# Designing a minibinder against VirB11

A valine on a loop of the type IV secretion system protein VirB11, from Hyphomicrobiales, marks this site, touching two helices of the 89-residue starting minibinder. Beside it, the target's strands present a mix of hydrophobic and charged side chains. Nothing here was made or tested in a laboratory, so all structures and binding effects are predictions.

Target sequence: MSQLHSQARLIRKLQEALGHTICAALDDPAVVEIICNPDGRLFIERLGHGVAPAGTMSALSAEIIIGSVAHALRSEADRDQPIISGELPIGGHRFEGLLPPVVVAPAFTVRRRASLLIAAEK

Starting binder: QYNPFGFSIRDYGFGNEYFRIAITLLRIYPYYKDKIKDNSEFIKLLKKIRKKGELREELMKLLEKLGNATSKEEFEKIIDEIFEVIKKN

In silico complex, binder last:
């Protein structure tokens, strides 16, 4: 019971930090990728429409997102482990996160999972 | 067209070349995992790219070419070119 509540709290925390715009984009089948630059500018790439601005995100929110994903991956997110790569705990979308010192501020991308998943050799 | 990652590095008019290079390299890591073994080596690589504008410009061109590759052979050849350029700089 408490372990299930802990996972639910982690996912809820992640969704709150992502915000409405990003969560809606992850449910939109036209979305290819969501990008949060180190300066906090958000961009969304859509099939047939390219990349468009999608607002901004605070460094605190971006750090919470990266830390929550790292926690879900049973990994760490800090200055000693500033590279987080794996799948979101919601929807299995591909996540790449970077923290200082490799970037000046937290930044990440999410590639929306679709039936045409990109394969990489092991 | 063979682009297993479906990226376009030049669609963004936001001037953060370094970030886009870093994310793209991280995404394609399976294709060069034999060259970069751990986070320490990857951090060194990113710091080098961050410092050298001419290297970043060359990598942007190669990554655009990579995104437009039409076969697995071409894709892997361009990966090799990327690491040759990194090595030379």

That valine is target V102. The starting binder approaches the site with an N-terminal loop and its first two helices. Each round makes substitutions in the best design so far and is judged against it.

## Round 1

What happens with N3F, F7Y and F14W in the binder's N-terminal loop, plus R50L in helix 2?

Result: The predicted effect is strongly negative. The variant cannot be placed reliably, so its contacts are unknown. Of the four original residues, only F14 was well engaged, lying against target R41 and F43 with a backbone hydrogen bond to R41. Tryptophan may be too bulky there, but no substitution is isolated. The starting design stays.

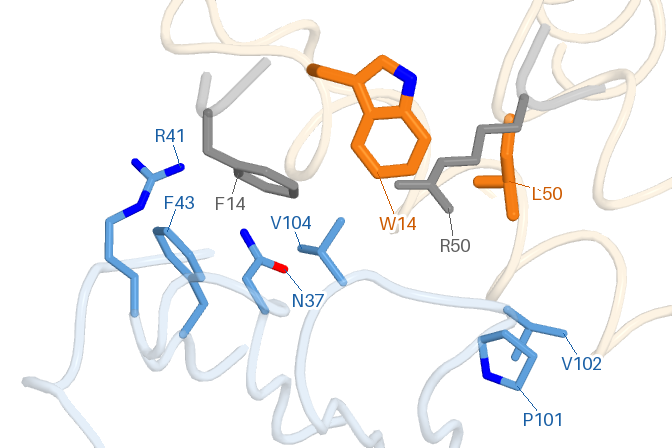
F14W and R50L are laid onto the earlier pose near target R41, F43, P101 and V104, with old side chains gray, new ones orange and target residues blue. Here and below, any dashes link polar atoms that lie close in one sampled model; a bond that most other predictions lack is treated as absent in the text.

## Round 2

How does the binder respond to I23V in helix 1 and I43V in helix 2?

Result: The pair is predicted to be harmless, though no improvement, and is not kept. Binder V23 retains target E96 and T109 but loses L98, while binder V43 still meets target P82 and V102. Binder L46 also loses V102. Both positions appear to tolerate a slightly smaller branched side chain.

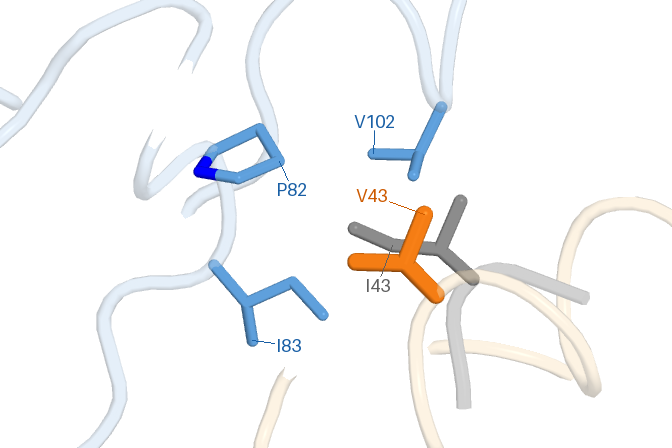
I43V is shown with target P82, I83 and V102.

## Round 3

What follows from D11N and F14Y in the loop, with L26A and R27D in helix 1?

Result: Predicted affinity falls, and the starting design stays. Binder R27 formed a salt bridge with target E33 and a hydrogen bond with T109. Aspartate pairs with target R94 and R111 instead, but sits near the like-charged E96. Binder A26 only grazes target I83, which leucine covered. Binder Y14 moves its backbone hydrogen bond from target R41 to N37, and N11 makes only faint contacts. The new salt bridges apparently do not offset the other changes.

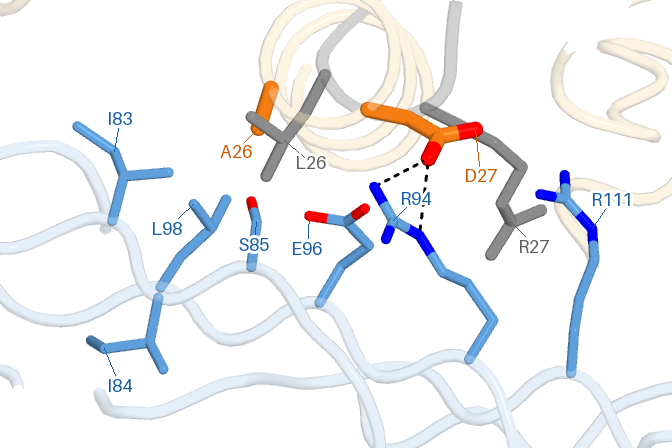
R27D and L26A are shown with target I83, R94, E96 and R111.

## Round 4

What is the effect of N3S, Y12K and G15V in the loop, with K47I in helix 2?

Result: The set is predicted to stabilize the complex, and all four are carried forward. Two previously idle binder positions gain hydrophobic partners: V15 meets target I35, and I47 meets target P101 and V102. Binder N16 also gains a backbone hydrogen bond to target N37. These additions plausibly outweigh the loss of binder Y12's contacts with target I35 and V51, and of binder G6's hydrogen bond to target R111. Neither K12 nor S3 has a steady partner in this model.

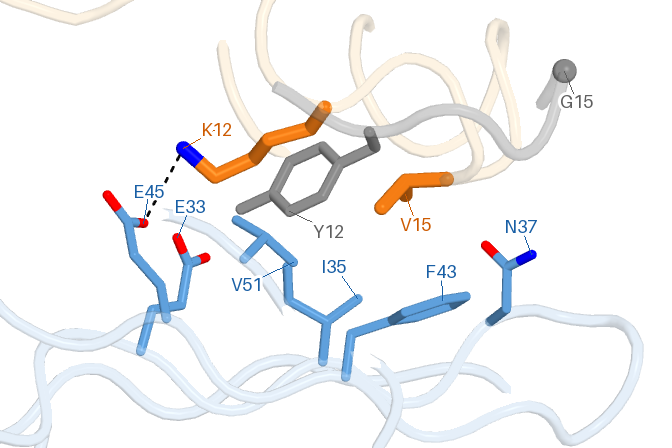
Y12K and G15V are shown with target E33, I35, E45 and V51.

## Round 5

How do F14L and V15A in the loop, F19R in helix 1 and I43V in helix 2 fare?

Result: A large loss is predicted, and the set is dropped. Binder F19 filled a broad patch formed by target I35, P38, L98, A107, F108 and T109. Arginine keeps only I35 of these and hydrogen-bonds to target N37, and the whole binder shifts. Binder A15 loses target I35, and L14 loses target V51. A charge in a largely nonpolar patch is a likely cause, whereas I43V was tolerated in round 2.

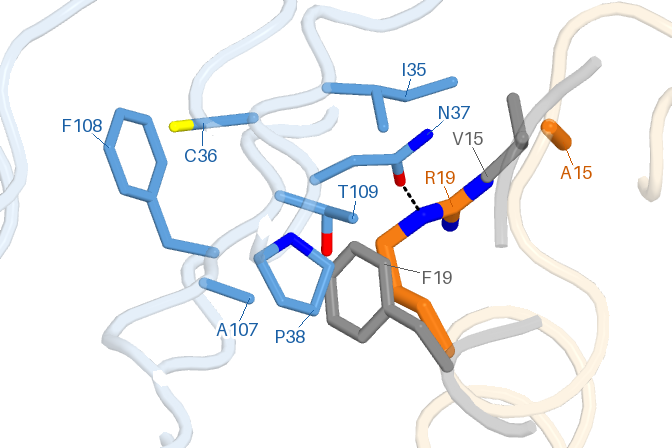
F19R and V15A are shown with target I35, N37, P38, A107, F108 and T109.

## Round 6

What do Q1H and F14G, both in the N-terminal loop, do?

Result: Predicted affinity rises, and both join the best design so far. Binder position 14 gives up its ring's contacts with target F43 and V51 and regains a backbone hydrogen bond to target R41. Glycine's flexibility may let the loop settle against that strand. Position 1 has no steady contact before or after, so F14G is the likelier contributor.

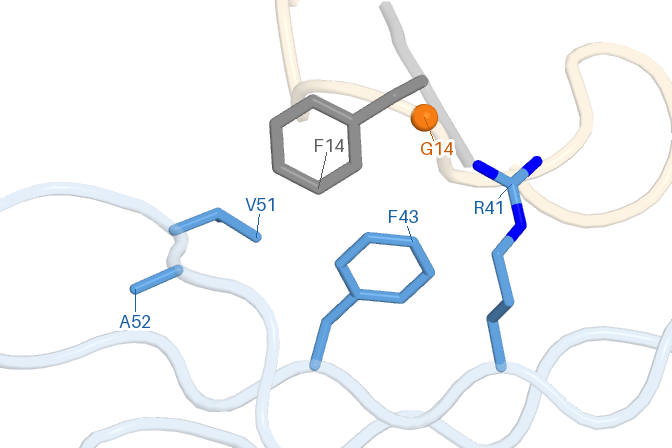
F14G is shown with target R41, F43 and V51.

## Round 7

What happens when helix 1 takes F19M and L26F?

Result: The pair is predicted to be harmful and is set aside. Binder M19 reaches only target P38 and A107, a fraction of the patch that phenylalanine covered. Binder F26 keeps target I83 and trades L98 for S85. A flexible methionine probably fills the patch less well than a flat ring, though the extra bulk at 26 may also matter.

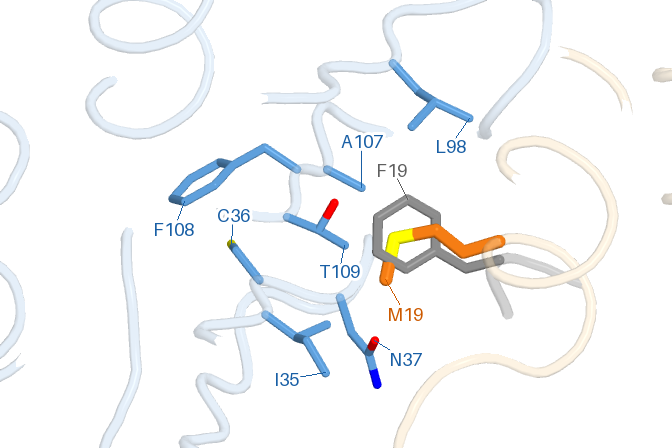
F19M is shown with target I35, L98, A107, F108 and T109.

## Round 8

What comes of Y18A in helix 1, G53K and E57K in helix 3, and T70K in a later loop?

Result: Predicted affinity holds about steady, and the substitutions are not kept. Alanine gives up binder Y18's contacts with target V102 and V103, including a hydrogen bond to the V102 backbone. Binder F19 picks up target N37 and V103, perhaps compensating. None of the new lysines steadily touches the target. The tyrosine seems more dispensable than its contacts suggest.

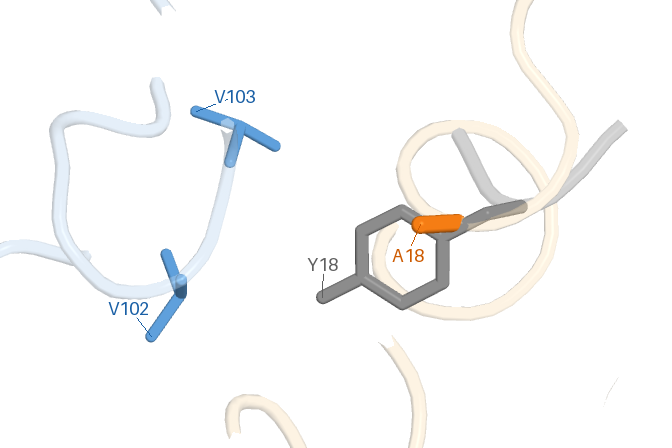
Y18A is shown with target V102 and V103.

## Round 9

How does the complex respond to F19D and R27Y in helix 1?

Result: The pair is predicted to destabilize it severely and is rejected. No dependable binding arrangement emerges. Aspartate would put a short, charged group in binder F19's hydrophobic patch, and tyrosine cannot reproduce binder R27's salt bridge to target E33. Either could account for the outcome.

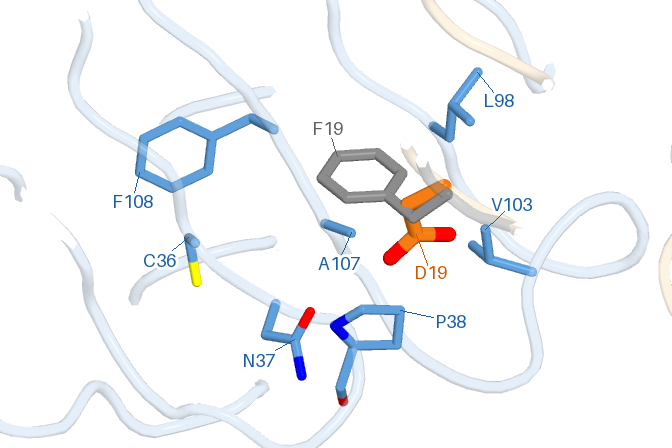
F19D is laid onto the earlier pose near target P38, L98, A107 and F108.

## Round 10

What is the effect of K12E and N16L in the loop?

Result: Predicted affinity falls sharply, and neither is kept. Binder N16 rested against target P38 and hydrogen-bonded through its backbone to N37, whereas leucine merely brushes N37. A small polar residue may support the loop shape that this bond needs. Position 12 has no steady contact in either model, but glutamate could be repelled by the nearby target E33 and E45.

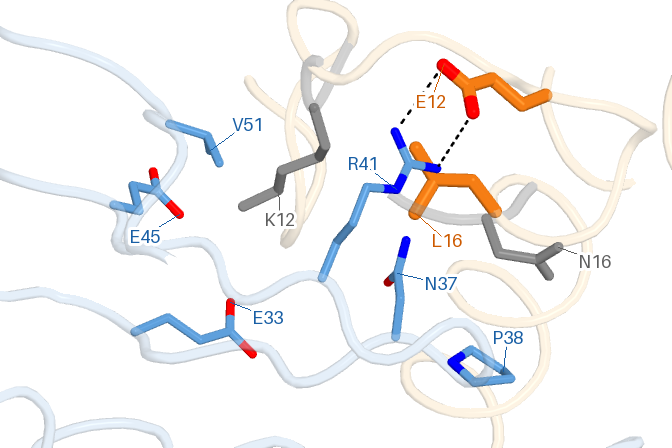
N16L and K12E are shown with target E33, N37, P38 and E45.

## Round 11

What follows when helix 2 takes F42N and I47F?

Result: The predicted effect is heavily negative, so the best design so far stands. The model finds no trustworthy placement. Binder F42 covered target I83, a role that polar asparagine is poorly suited to, and the ring may also have supported the binder's fold. Phenylalanine at 47 may be too large for isoleucine's spot against target P101 and V102.

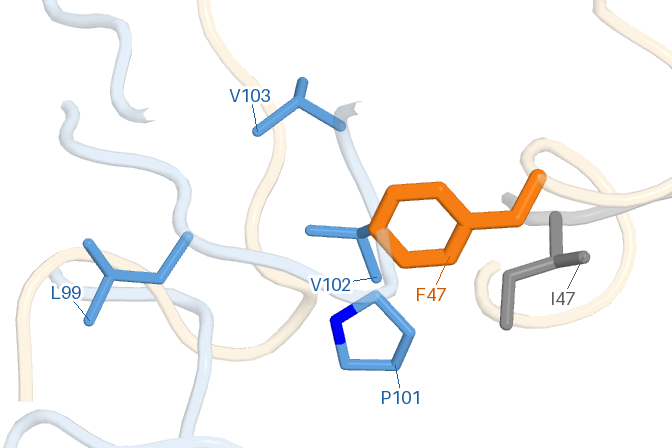
I47F is laid onto the earlier pose near target P101, V102 and V103.

## Round 12

How do G14A in the loop and I47A in helix 2 fare?

Result: They bring a large predicted loss and are discarded. Binder A14 keeps the backbone hydrogen bond to target R41, adds one to N37 and touches F43. Binder A47, however, reaches neither target P101 nor V102. Elsewhere, binder V15 loses target F43 and binder L46 loses target I83. The contacts point toward I47A, although alanine could also strain a loop shape that suits glycine.

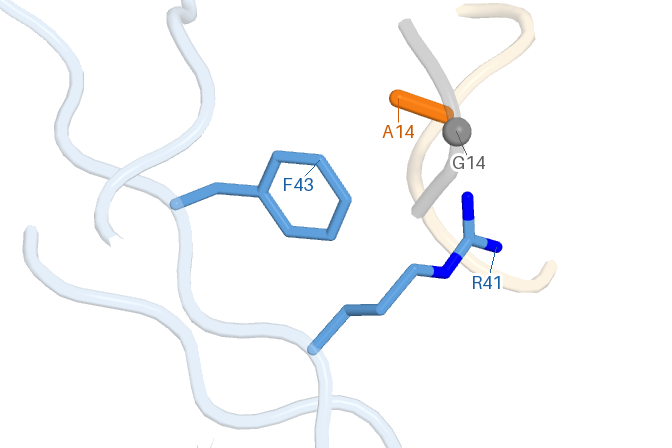
G14A is shown with target R41 and F43.

## Round 13

What happens with A22L and I23W in helix 1, plus F42G and R50K in helix 2?

Result: The set is predicted to be very harmful and is not adopted. The binder's position becomes uncertain. Larger side chains at 22 and 23 may crowd target L98 and T109. Glycine removes binder F42's contact with target I83 and tends to weaken helices, while lysine may not preserve binder R50's hydrogen bond to the target P101 backbone. These possibilities cannot be separated.

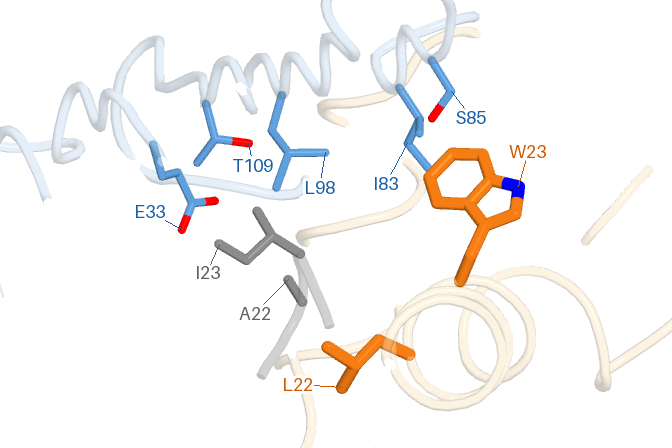
I23W and A22L are laid onto the earlier pose near target I83, L98 and T109.

## Round 14

What do G13P in the loop and L26V in helix 1 do?

Result: They give a predicted gain, and both are carried forward. Binder P13 lightly touches target F43 and V51, where glycine had no steady contact. Binder V26 keeps target I83 and releases L98, which binder I23 takes up, while binder I47 loses target V102. These modest changes do not clearly explain the gain. Proline may stiffen the loop in a useful shape.

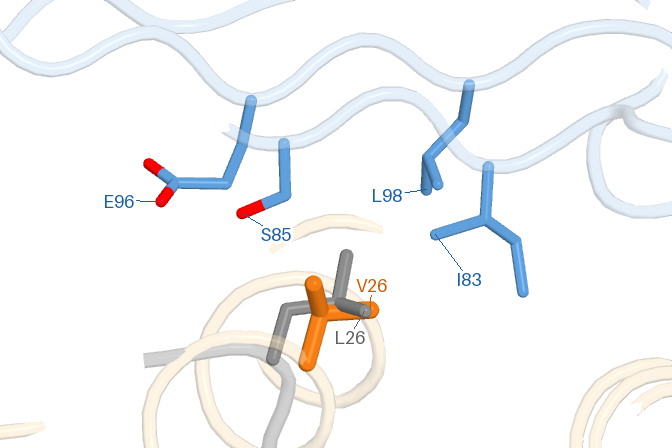
L26V is shown with target I83, S85, E96 and L98.

## Round 15

What is the effect of N16D in the loop with I78V in helix 4?

Result: The predicted effect is neutral, and neither is kept. Like asparagine, binder D16 touches target P38 and hydrogen-bonds through its backbone to N37. Position 78 stays away from the interface. Binder R50 gains contacts with target V102 and V103, to no evident benefit.

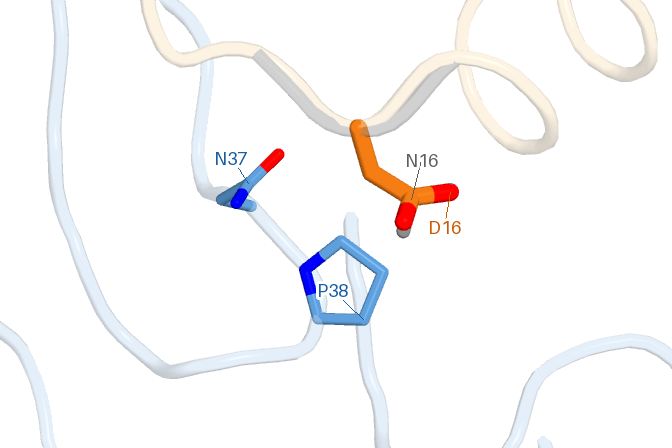
N16D is shown with target N37 and P38.

## Round 16

How does N16D fare alongside R10S, also in the loop?

Result: The pair is predicted to be harmless without helping, so it is left out. Binder D16 again preserves the contacts with target N37 and P38, and S10 gives up only arginine's faint contact with target E45. With round 10, this suggests that size and polarity matter more than charge at position 16.

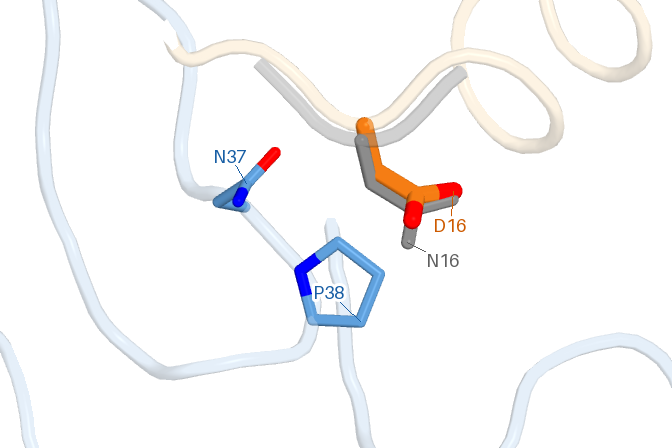
N16D is shown beside target N37 and P38.

## What the target wants

The best design overall comes from round 14 and carries Q1H, N3S, Y12K, G13P, F14G, G15V, L26V and K47I. It is predicted to bind far better than the start, with a confidently modelled interface.

Final binder: HYSPFGFSIRDKPGVNEYFRIAITLVRIYPYYKDKIKDNSEFIKLLIKIRKKGELREELMKLLEKLGNATSKEEFEKIIDEIFEVIKKN

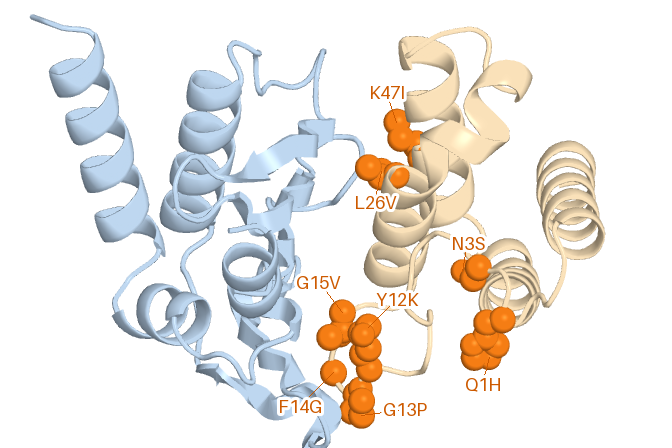
The whole final complex is shown with the target pale blue, the binder pale orange and side chains that differ from the start as orange spheres.

Since substitutions came in groups, preferences at single positions are inferences. The predictions favor a hydrophobic center, with binder F19 spread across the patch around target P38, L98 and A107. Around it, they favor medium branched side chains at binder positions 23, 26, 43 and 47, with F42 and L46 helping to cover target I83 and V102.

In the binder's loop, they favor P13, G14, V15 and asparagine or aspartate at 16, a stretch whose backbone hydrogen-bonds to target N37 and R41. Positive charges suit the target's glutamates: in the final model, binder K12 pairs with target E33 and E45, and binder R27 with target E33 and E96.

The predictions argue against charge or methionine at binder position 19, acidic residues at 12 or 27, leucine at 16 and loss of the ring at 42. They also disfavor tryptophan at 23, and either alanine or phenylalanine at 26 and 47.